# A minibinder against a Bacteroidota Crp/Fnr regulator

A phenylalanine on a strand marks this site on a Crp/Fnr family transcriptional regulator from Bacteroidota, where the sheet meets neighbouring helices. The starting binder, a helical protein of 80 residues, laid its second helix across it. All structures and binding effects here were predicted from modelled interfaces, not measured.

Target: MKNFFIQSGQHIFLEDMPVTGLYVVQKGIVKEFYLDKEGKQIIKHTAKSGEIFGHRDYSATKHIFSAIAFEDSQICCFNKNILYEVCLHNAELSNNLMNFFLDELNKSDERHKLFSYDLQ

Starting binder: SLSPRARRLLRSKTLKRLAPEAVLEAAMEKIGGFEEQLEIFKRLVRRKAEESEDAREFLELVEEDPEEAREFFREIIRSN

Structure prediction before any mutation:
Amino acid sequence: MKNFFIQSGQHIFLEDMPVTGLYVVQKGIVKEFYLDKEGKQIIKHTAKSGEIFGHRDYSATKHIFSAIAFEDSQICCFNKNILYEVCLHNAELSNNLMNFFLDELNKSDERHKLFSYDLQ
Amino acid sequence: SLSPRARRLLRSKTLKRLAPEAVLEAAMEKIGGFEEQLEIFKRLVRRKAEESEDAREFLELVEEDPEEAREFFREIIRSN
């Protein structure tokens, strides 16, 4: 785990850079975004103190989104090796992480179901 | 600053593994922050007390000097 400071307006990671792990906001606010064809930031996710970010990209080799600090922030980075070691030694945490990702997937699936107007 | 005992504990494999777990567990519960992470860390350390002398030493620190235990947790997160 690496803990570091980022000034407001600075990036934690950029689109197309290698995915190295997950992040937690210890203090501050981080937003994940992509740029539309006109160069406008389209915010995909906002993470505040205690919240995870970078998880949408976790299974990819390269970041799909960029992450930027919206205020001075303190960030913890959990590289994939650290996450692997933590999961090896704590089955409960490993299960909770799996359920966290499944909950994110379920939210997306529920939105698609409601959008299709087929609630069966 | 940390005492010599606390500085030795910063090198503990057991405690170094449990600190990231506390941060992650707090984040997954969406009730995060230093105090929540510290309370989770203490709980995780208690679960290791029978098998780890380092865990027992940290729990003694919590009892003897709670403020140093807080500073220790801040440092093990920062330096991990």

That phenylalanine is the target's F78. Throughout, swapped residues belong to the binder and the partners they touch belong to the target. Each variant was made from, and compared with, the best design so far.

## The middle of helix 2

M28->W replaced a methionine lying against the target's helical L93, N96 and L97. What it produced was weaker predicted binding. The indole kept those partners and added I52 and F100, so wider contact was no guarantee; perhaps the rigid ring fitted less comfortably than a flexible chain.

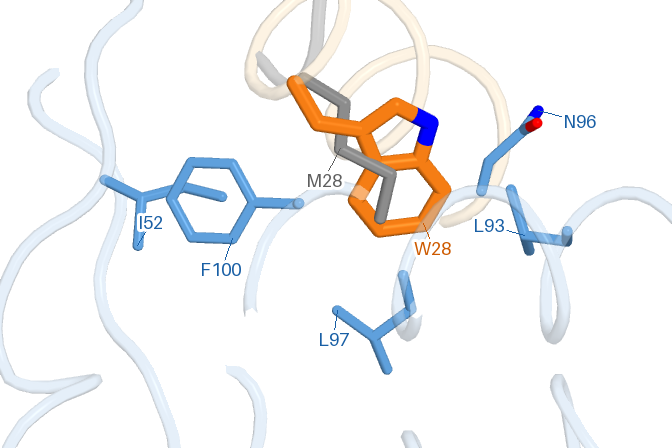
M28->W beside target I52, L93, N96, L97 and F100, with the old side chain gray, the new one orange and target residues blue. Here and below, any dashes link polar atoms that lie close in one sampled model; the text counts only contacts that most of the models share.

A27->G removed a methyl resting on V24 and I52, while R47->K changed helix 3's salt-bridge partner for E92. The variant showed essentially unchanged predicted binding. Glycine only grazed G50 and I52, and lysine kept the bridge, suggesting that the methyl mattered little.

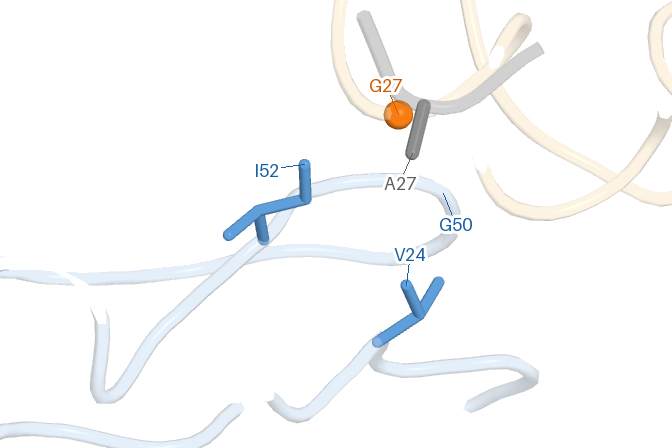
A27->G with target V24, G50 and I52.

V23->A, A27->L and M28->R altered residues touching, respectively, V24 and F78; V24 and I52; and L93, N96 and L97. The modelled interface bound far worse, and no reliable arrangement emerged. Lost packing, crowding or a charge among leucines could each have been responsible.

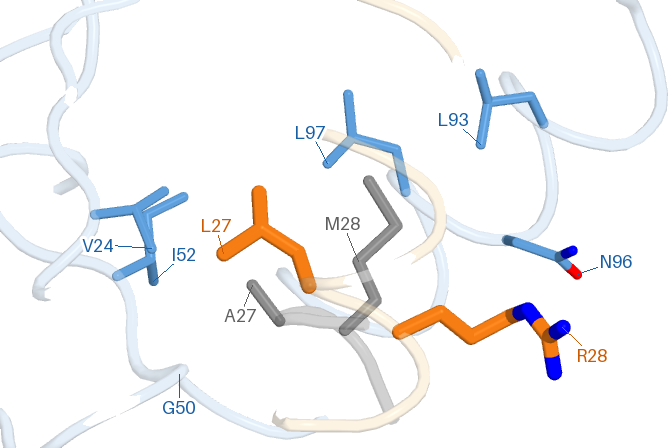
A27->L and M28->R with target V24, I52, L93, N96 and L97.

L24->Y changed the leucine nestled among F78, L83 and L93. This produced much weaker predicted binding, with no dependable placement of the binder. A long, polar-tipped ring probably could not fit this nonpolar hollow.

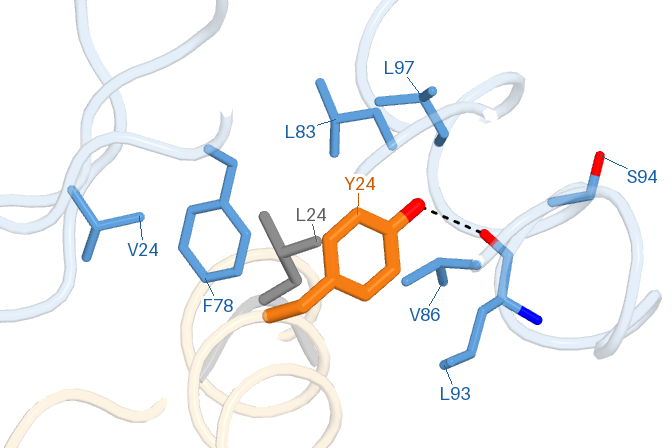
L24->Y with target F78, L83, V86, L93 and L97.

V23->Q and L24->V changed both neighbours that shared F78. The variant showed far poorer predicted binding and could not be docked convincingly. An amide on a greasy surface and a shorter reach into the hollow were both plausible costs.

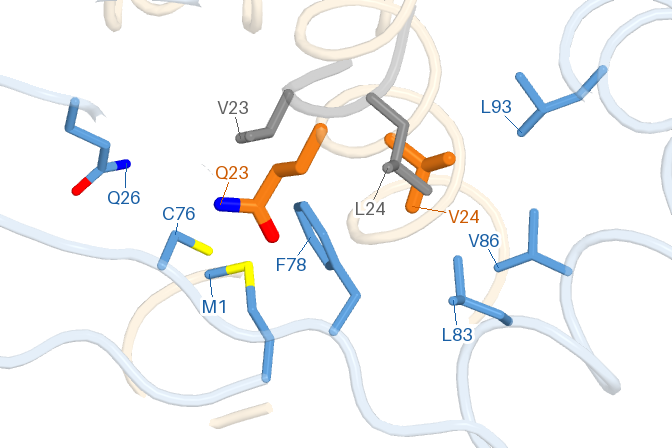
L24->V and V23->Q with target Q26, F78, L83 and L93.

V23->W and M28->W, at the valine on V24 and F78 and the methionine on the target helix, came with N80->L, at the terminal residue touching M1. The interface was predicted to bind far worse, and its geometry was unresolved. Two indoles may have overfilled the helix face.

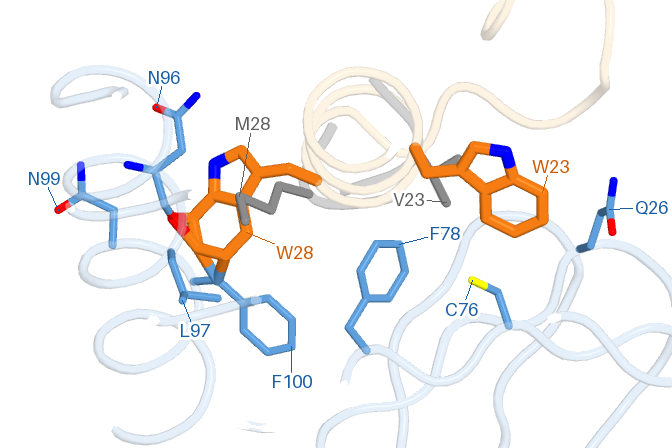
M28->W and V23->W with target Q26, F78, L97 and F100.

## The edges of the interface

R17->F replaced a helix 2 arginine lying on H89, and G32->L a loop glycine brushing G50. Together they produced weaker predicted binding. Phenylalanine met E85, V86 and H89, and leucine settled against G50. Losing a positive charge near E85, or the loop's flexibility, may have outweighed that packing.

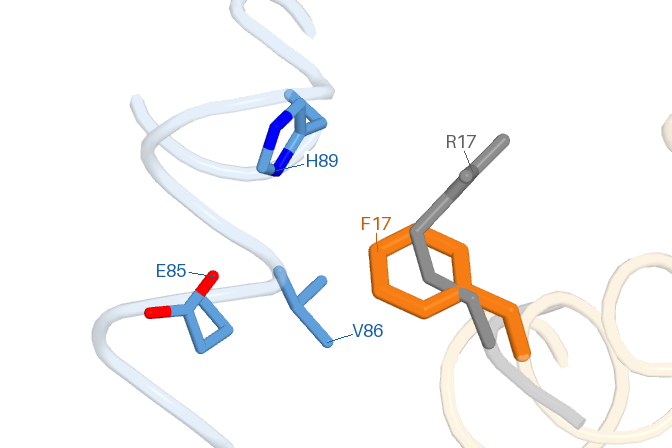
R17->F with target E85, V86 and H89.

I76->S and R78->A trimmed helix 5 residues that only skimmed M1 and N3. The variant showed about the same predicted binding. Serine made no lasting contact and alanine still grazed N3, so neither original side chain seemed to contribute much.

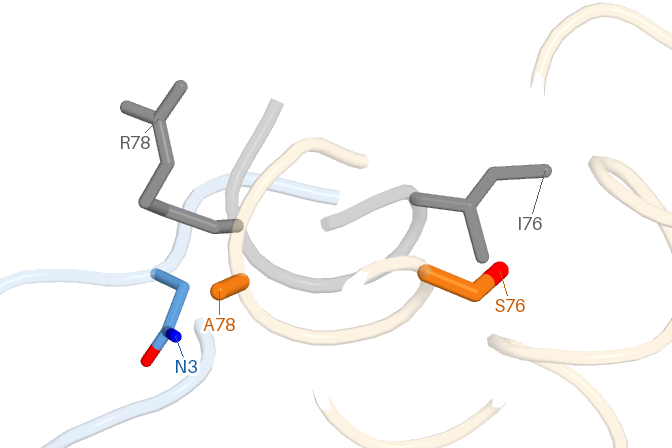
R78->A and I76->S near target N3.

## Helix 2 and the target's sheet

E21->I replaced a glutamate that touched V86, N90 and L93 and hydrogen-bonded to N90; V23->I lengthened the valine on V24 and F78. The modelled interface bound better, and this became the best design so far. Binder I21 rested on V86, while I23 kept valine's partners and reached M1 and Q26. Removing a charge from a mostly nonpolar patch and covering more sheet could both have helped.

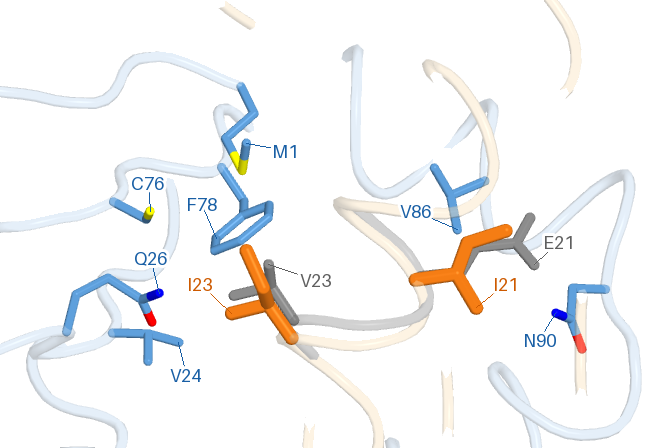
V23->I and E21->I with target M1, V24, Q26, F78, V86 and N90.

I23->F enlarged that isoleucine, alongside E29->Q, which barely reached N96, and Q37->T, at helix 3's hydrogen bond to Q26. The result was much weaker predicted binding. Binder Q29 met N96, but F23 retained only Q26, T37 lost contact, and the binder's L24 left L83. The helix apparently shifted, perhaps displaced by the ring.

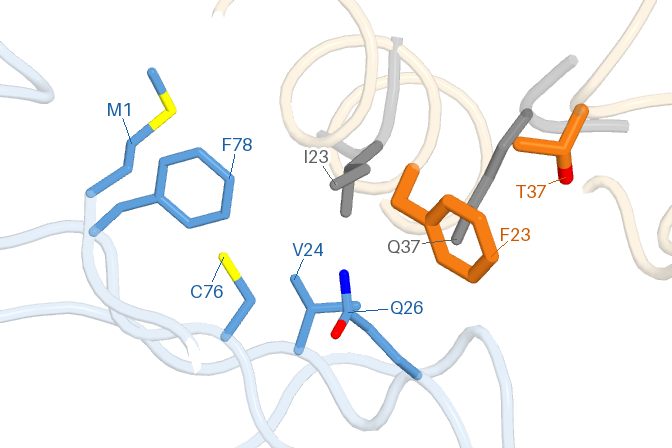
I23->F and Q37->T with target M1, V24, Q26 and F78.

## The tail and the nearby strands

S79->E changed a tail residue with no persistent partner. The variant showed practically unchanged predicted binding. Glutamate found no partner either, which would explain the indifference, although binder I23 slipped off Q26.

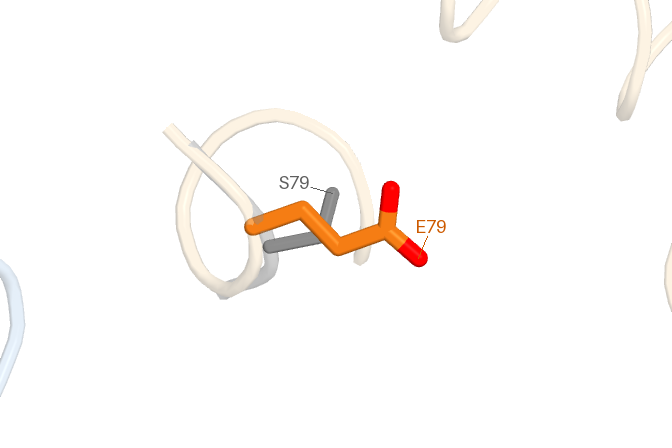
S79->E, with no target residue close enough to draw.

S79->E was then paired with N80->W, replacing the asparagine on M1. The modelled interface bound no differently overall. Tryptophan lay on K2 and C76, and binder I77 gained a backbone hydrogen bond to N3, but the binder's L24 lost L83 and L93. Peripheral gains may have been offset at the centre.

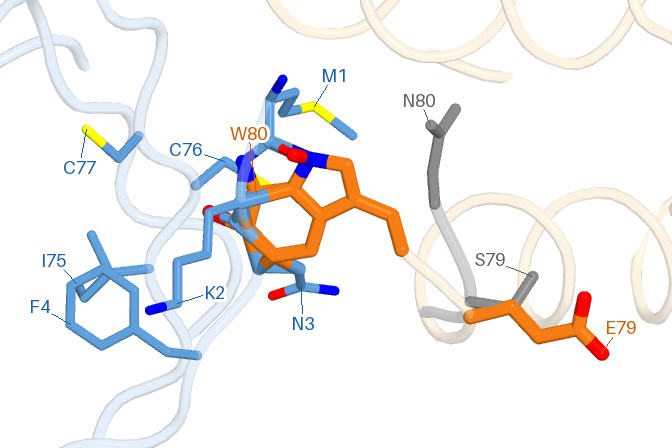
N80->W and S79->E with target M1, K2, N3 and C76.

I23->S, M28->I and E29->Q changed the isoleucine on the sheet, the methionine now spanning L93, N96, L97 and F100, and the glutamate near N96. They produced far weaker predicted binding. Serine merely brushed Q26, binder I28 lacked L93, and Q29 still only grazed N96. Uncovering the sheet's nonpolar surface was a likely cost.

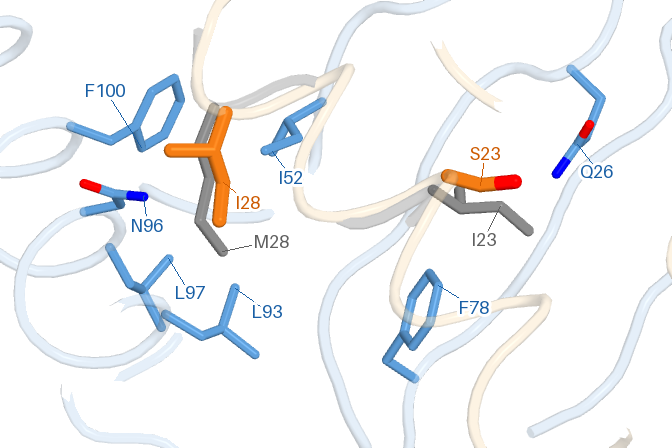
M28->I and I23->S with target Q26, F78, L93, L97 and F100.

I23->L and E29->D were conservative swaps at the residues touching M1, V24, Q26 and F78 and skimming N96. The variant showed poorer predicted binding. Leucine met C76 and F78 but missed the target's V24, and aspartate had no stable partner. Branching may matter at position 23, though this pair could not establish that.

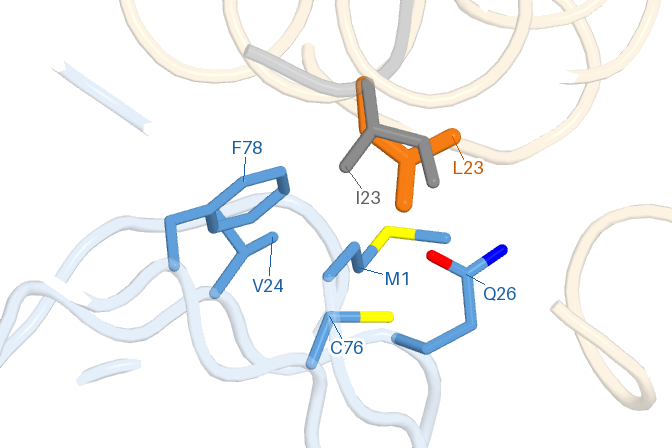
I23->L with target M1, V24, Q26, C76 and F78.

R47->E reversed the charge paired with E92, and I77->S shrank a helix 5 residue loosely touching M1, N3, Q26 and C76. The interface was predicted to bind worse. The salt bridge vanished and serine only grazed M1 and N3. Since lysine had been tolerated at 47, the lost positive charge was a reasonable suspect.

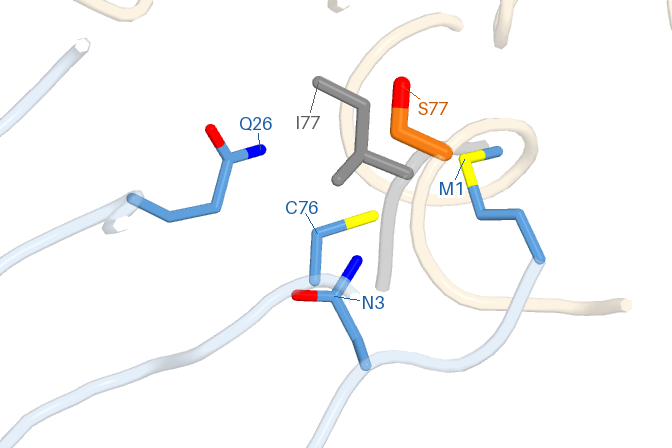
I77->S with target M1, N3, Q26 and C76.

Q37->F replaced the glutamine hydrogen-bonded to Q26, together with S79->E at the unpartnered serine and N80->W at the asparagine on M1. This produced tighter predicted binding, and all three swaps were carried forward. Phenylalanine lay against Q26, and binder G33 made a backbone hydrogen bond to that same residue. Binder E79 brushed M1, while W80 touched M1 and I82 and bonded to M1's backbone. The tail pair alone had been neutral, so Q37->F made the difference in this setting, perhaps by seating the preceding loop against the strand.

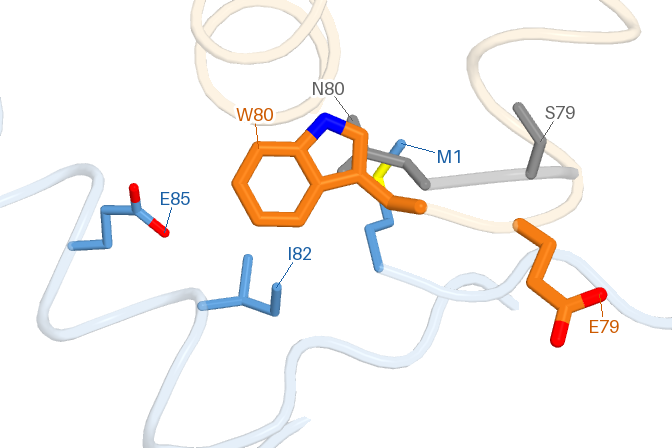
N80->W and S79->E with target M1, I82 and E85, the earlier binder overlaid on the variant's pose.

## Around the ends of helix 2

G32->Y put a ring on the loop glycine lying close to V25, Q26, S49 and G50. The variant showed far poorer predicted binding, with no trustworthy complex. As leucine here had also appeared in a less favoured variant, the loop probably needed glycine's small size or backbone freedom.

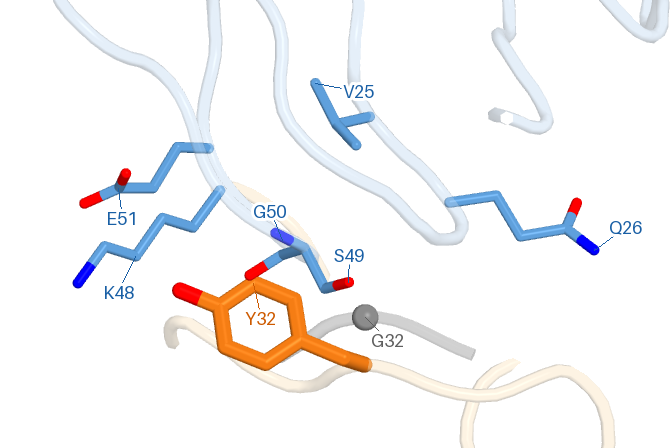
G32->Y with target V25, Q26, S49 and G50, the variant overlaid on the earlier design's pose.

P20->A replaced a helix 2 proline touching M1, F78 and V86. The modelled interface bound better, making this the best design so far. Alanine touched only F78 and some neighbouring packing was lost, but binder R17 gained a salt bridge to E85. Restoring a backbone NH and removing the ring may have let the helix settle more favourably.

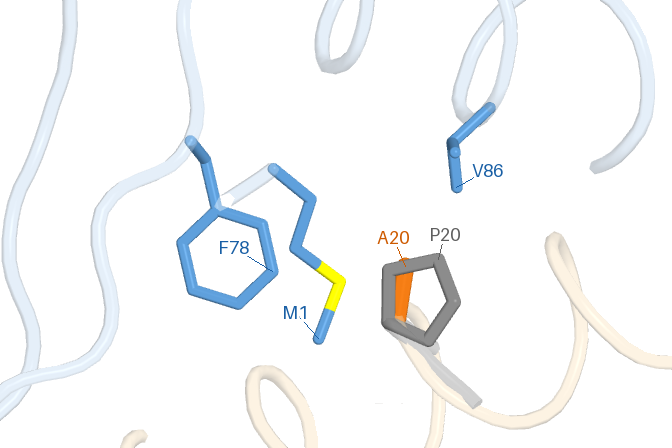
P20->A with target M1, F78 and V86.

L24->I reshaped the leucine among F78, L83 and L93, and F37->G removed the ring on Q26. What followed was much weaker predicted binding. Isoleucine missed L83, glycine lost contact, and both binder G33's bond to Q26 and binder K30's salt bridge to E51 disappeared. The hollow and the loop both seemed to suffer, so neither swap could be singled out.

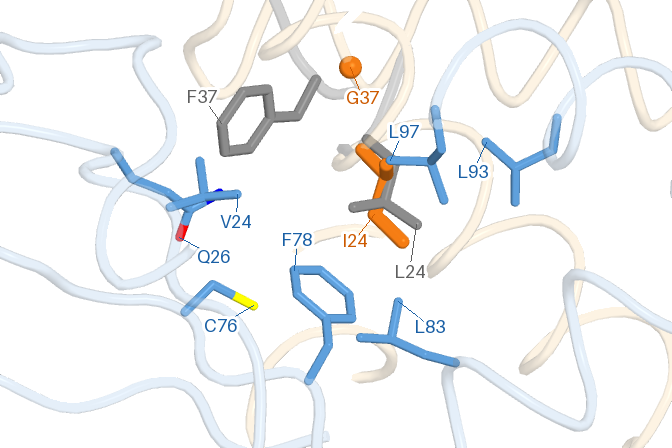
L24->I and F37->G with target Q26, F78, L83 and L93.

## What the target wants

The best design overall carried P20->A, E21->I, V23->I, Q37->F, S79->E and N80->W. It was predicted to bind far better than the start, through a confidently modelled interface.

Final binder: SLSPRARRLLRSKTLKRLAAIAILEAAMEKIGGFEEFLEIFKRLVRRKAEESEDAREFLELVEEDPEEAREFFREIIREW

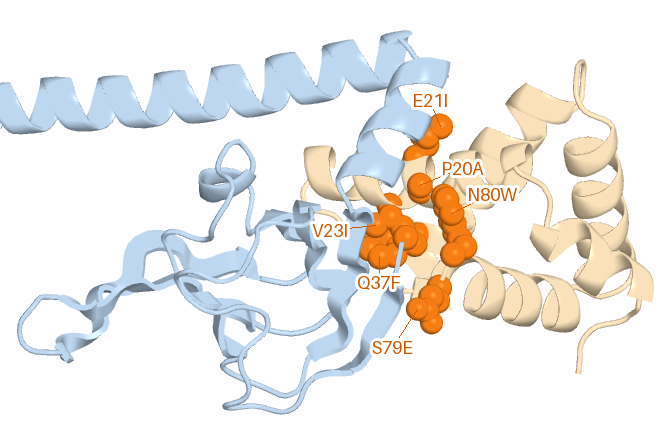
The final complex, target pale blue and binder pale orange, with side chains changed from the start as orange spheres.

The predictions favour a closely fitted nonpolar face on binder helix 2. Leucine at 24 fills the hollow among the target's F78, L83 and L93; alanine at 20 and isoleucine at 23 flank F78; and methionine at 28 covers N96, L97 and F100. Isoleucine at 21, against V86, was favoured together with I23.

Around that core, the models favour glycine at binder position 32, phenylalanine at 37 against the target's Q26, and positive charges at 17 and 30 facing E85 and E51. A positive charge at 47 is probably worth keeping. The binder's tail, including W80, follows the target's first residues, but swaps there alone brought no predicted gain.

The predictions argue against large rings at binder positions 24, 28 and 32. They also disfavour, on evidence from combined swaps, anything tried at 23 other than valine or isoleucine, β-branched residues at 24, and small residues at 37.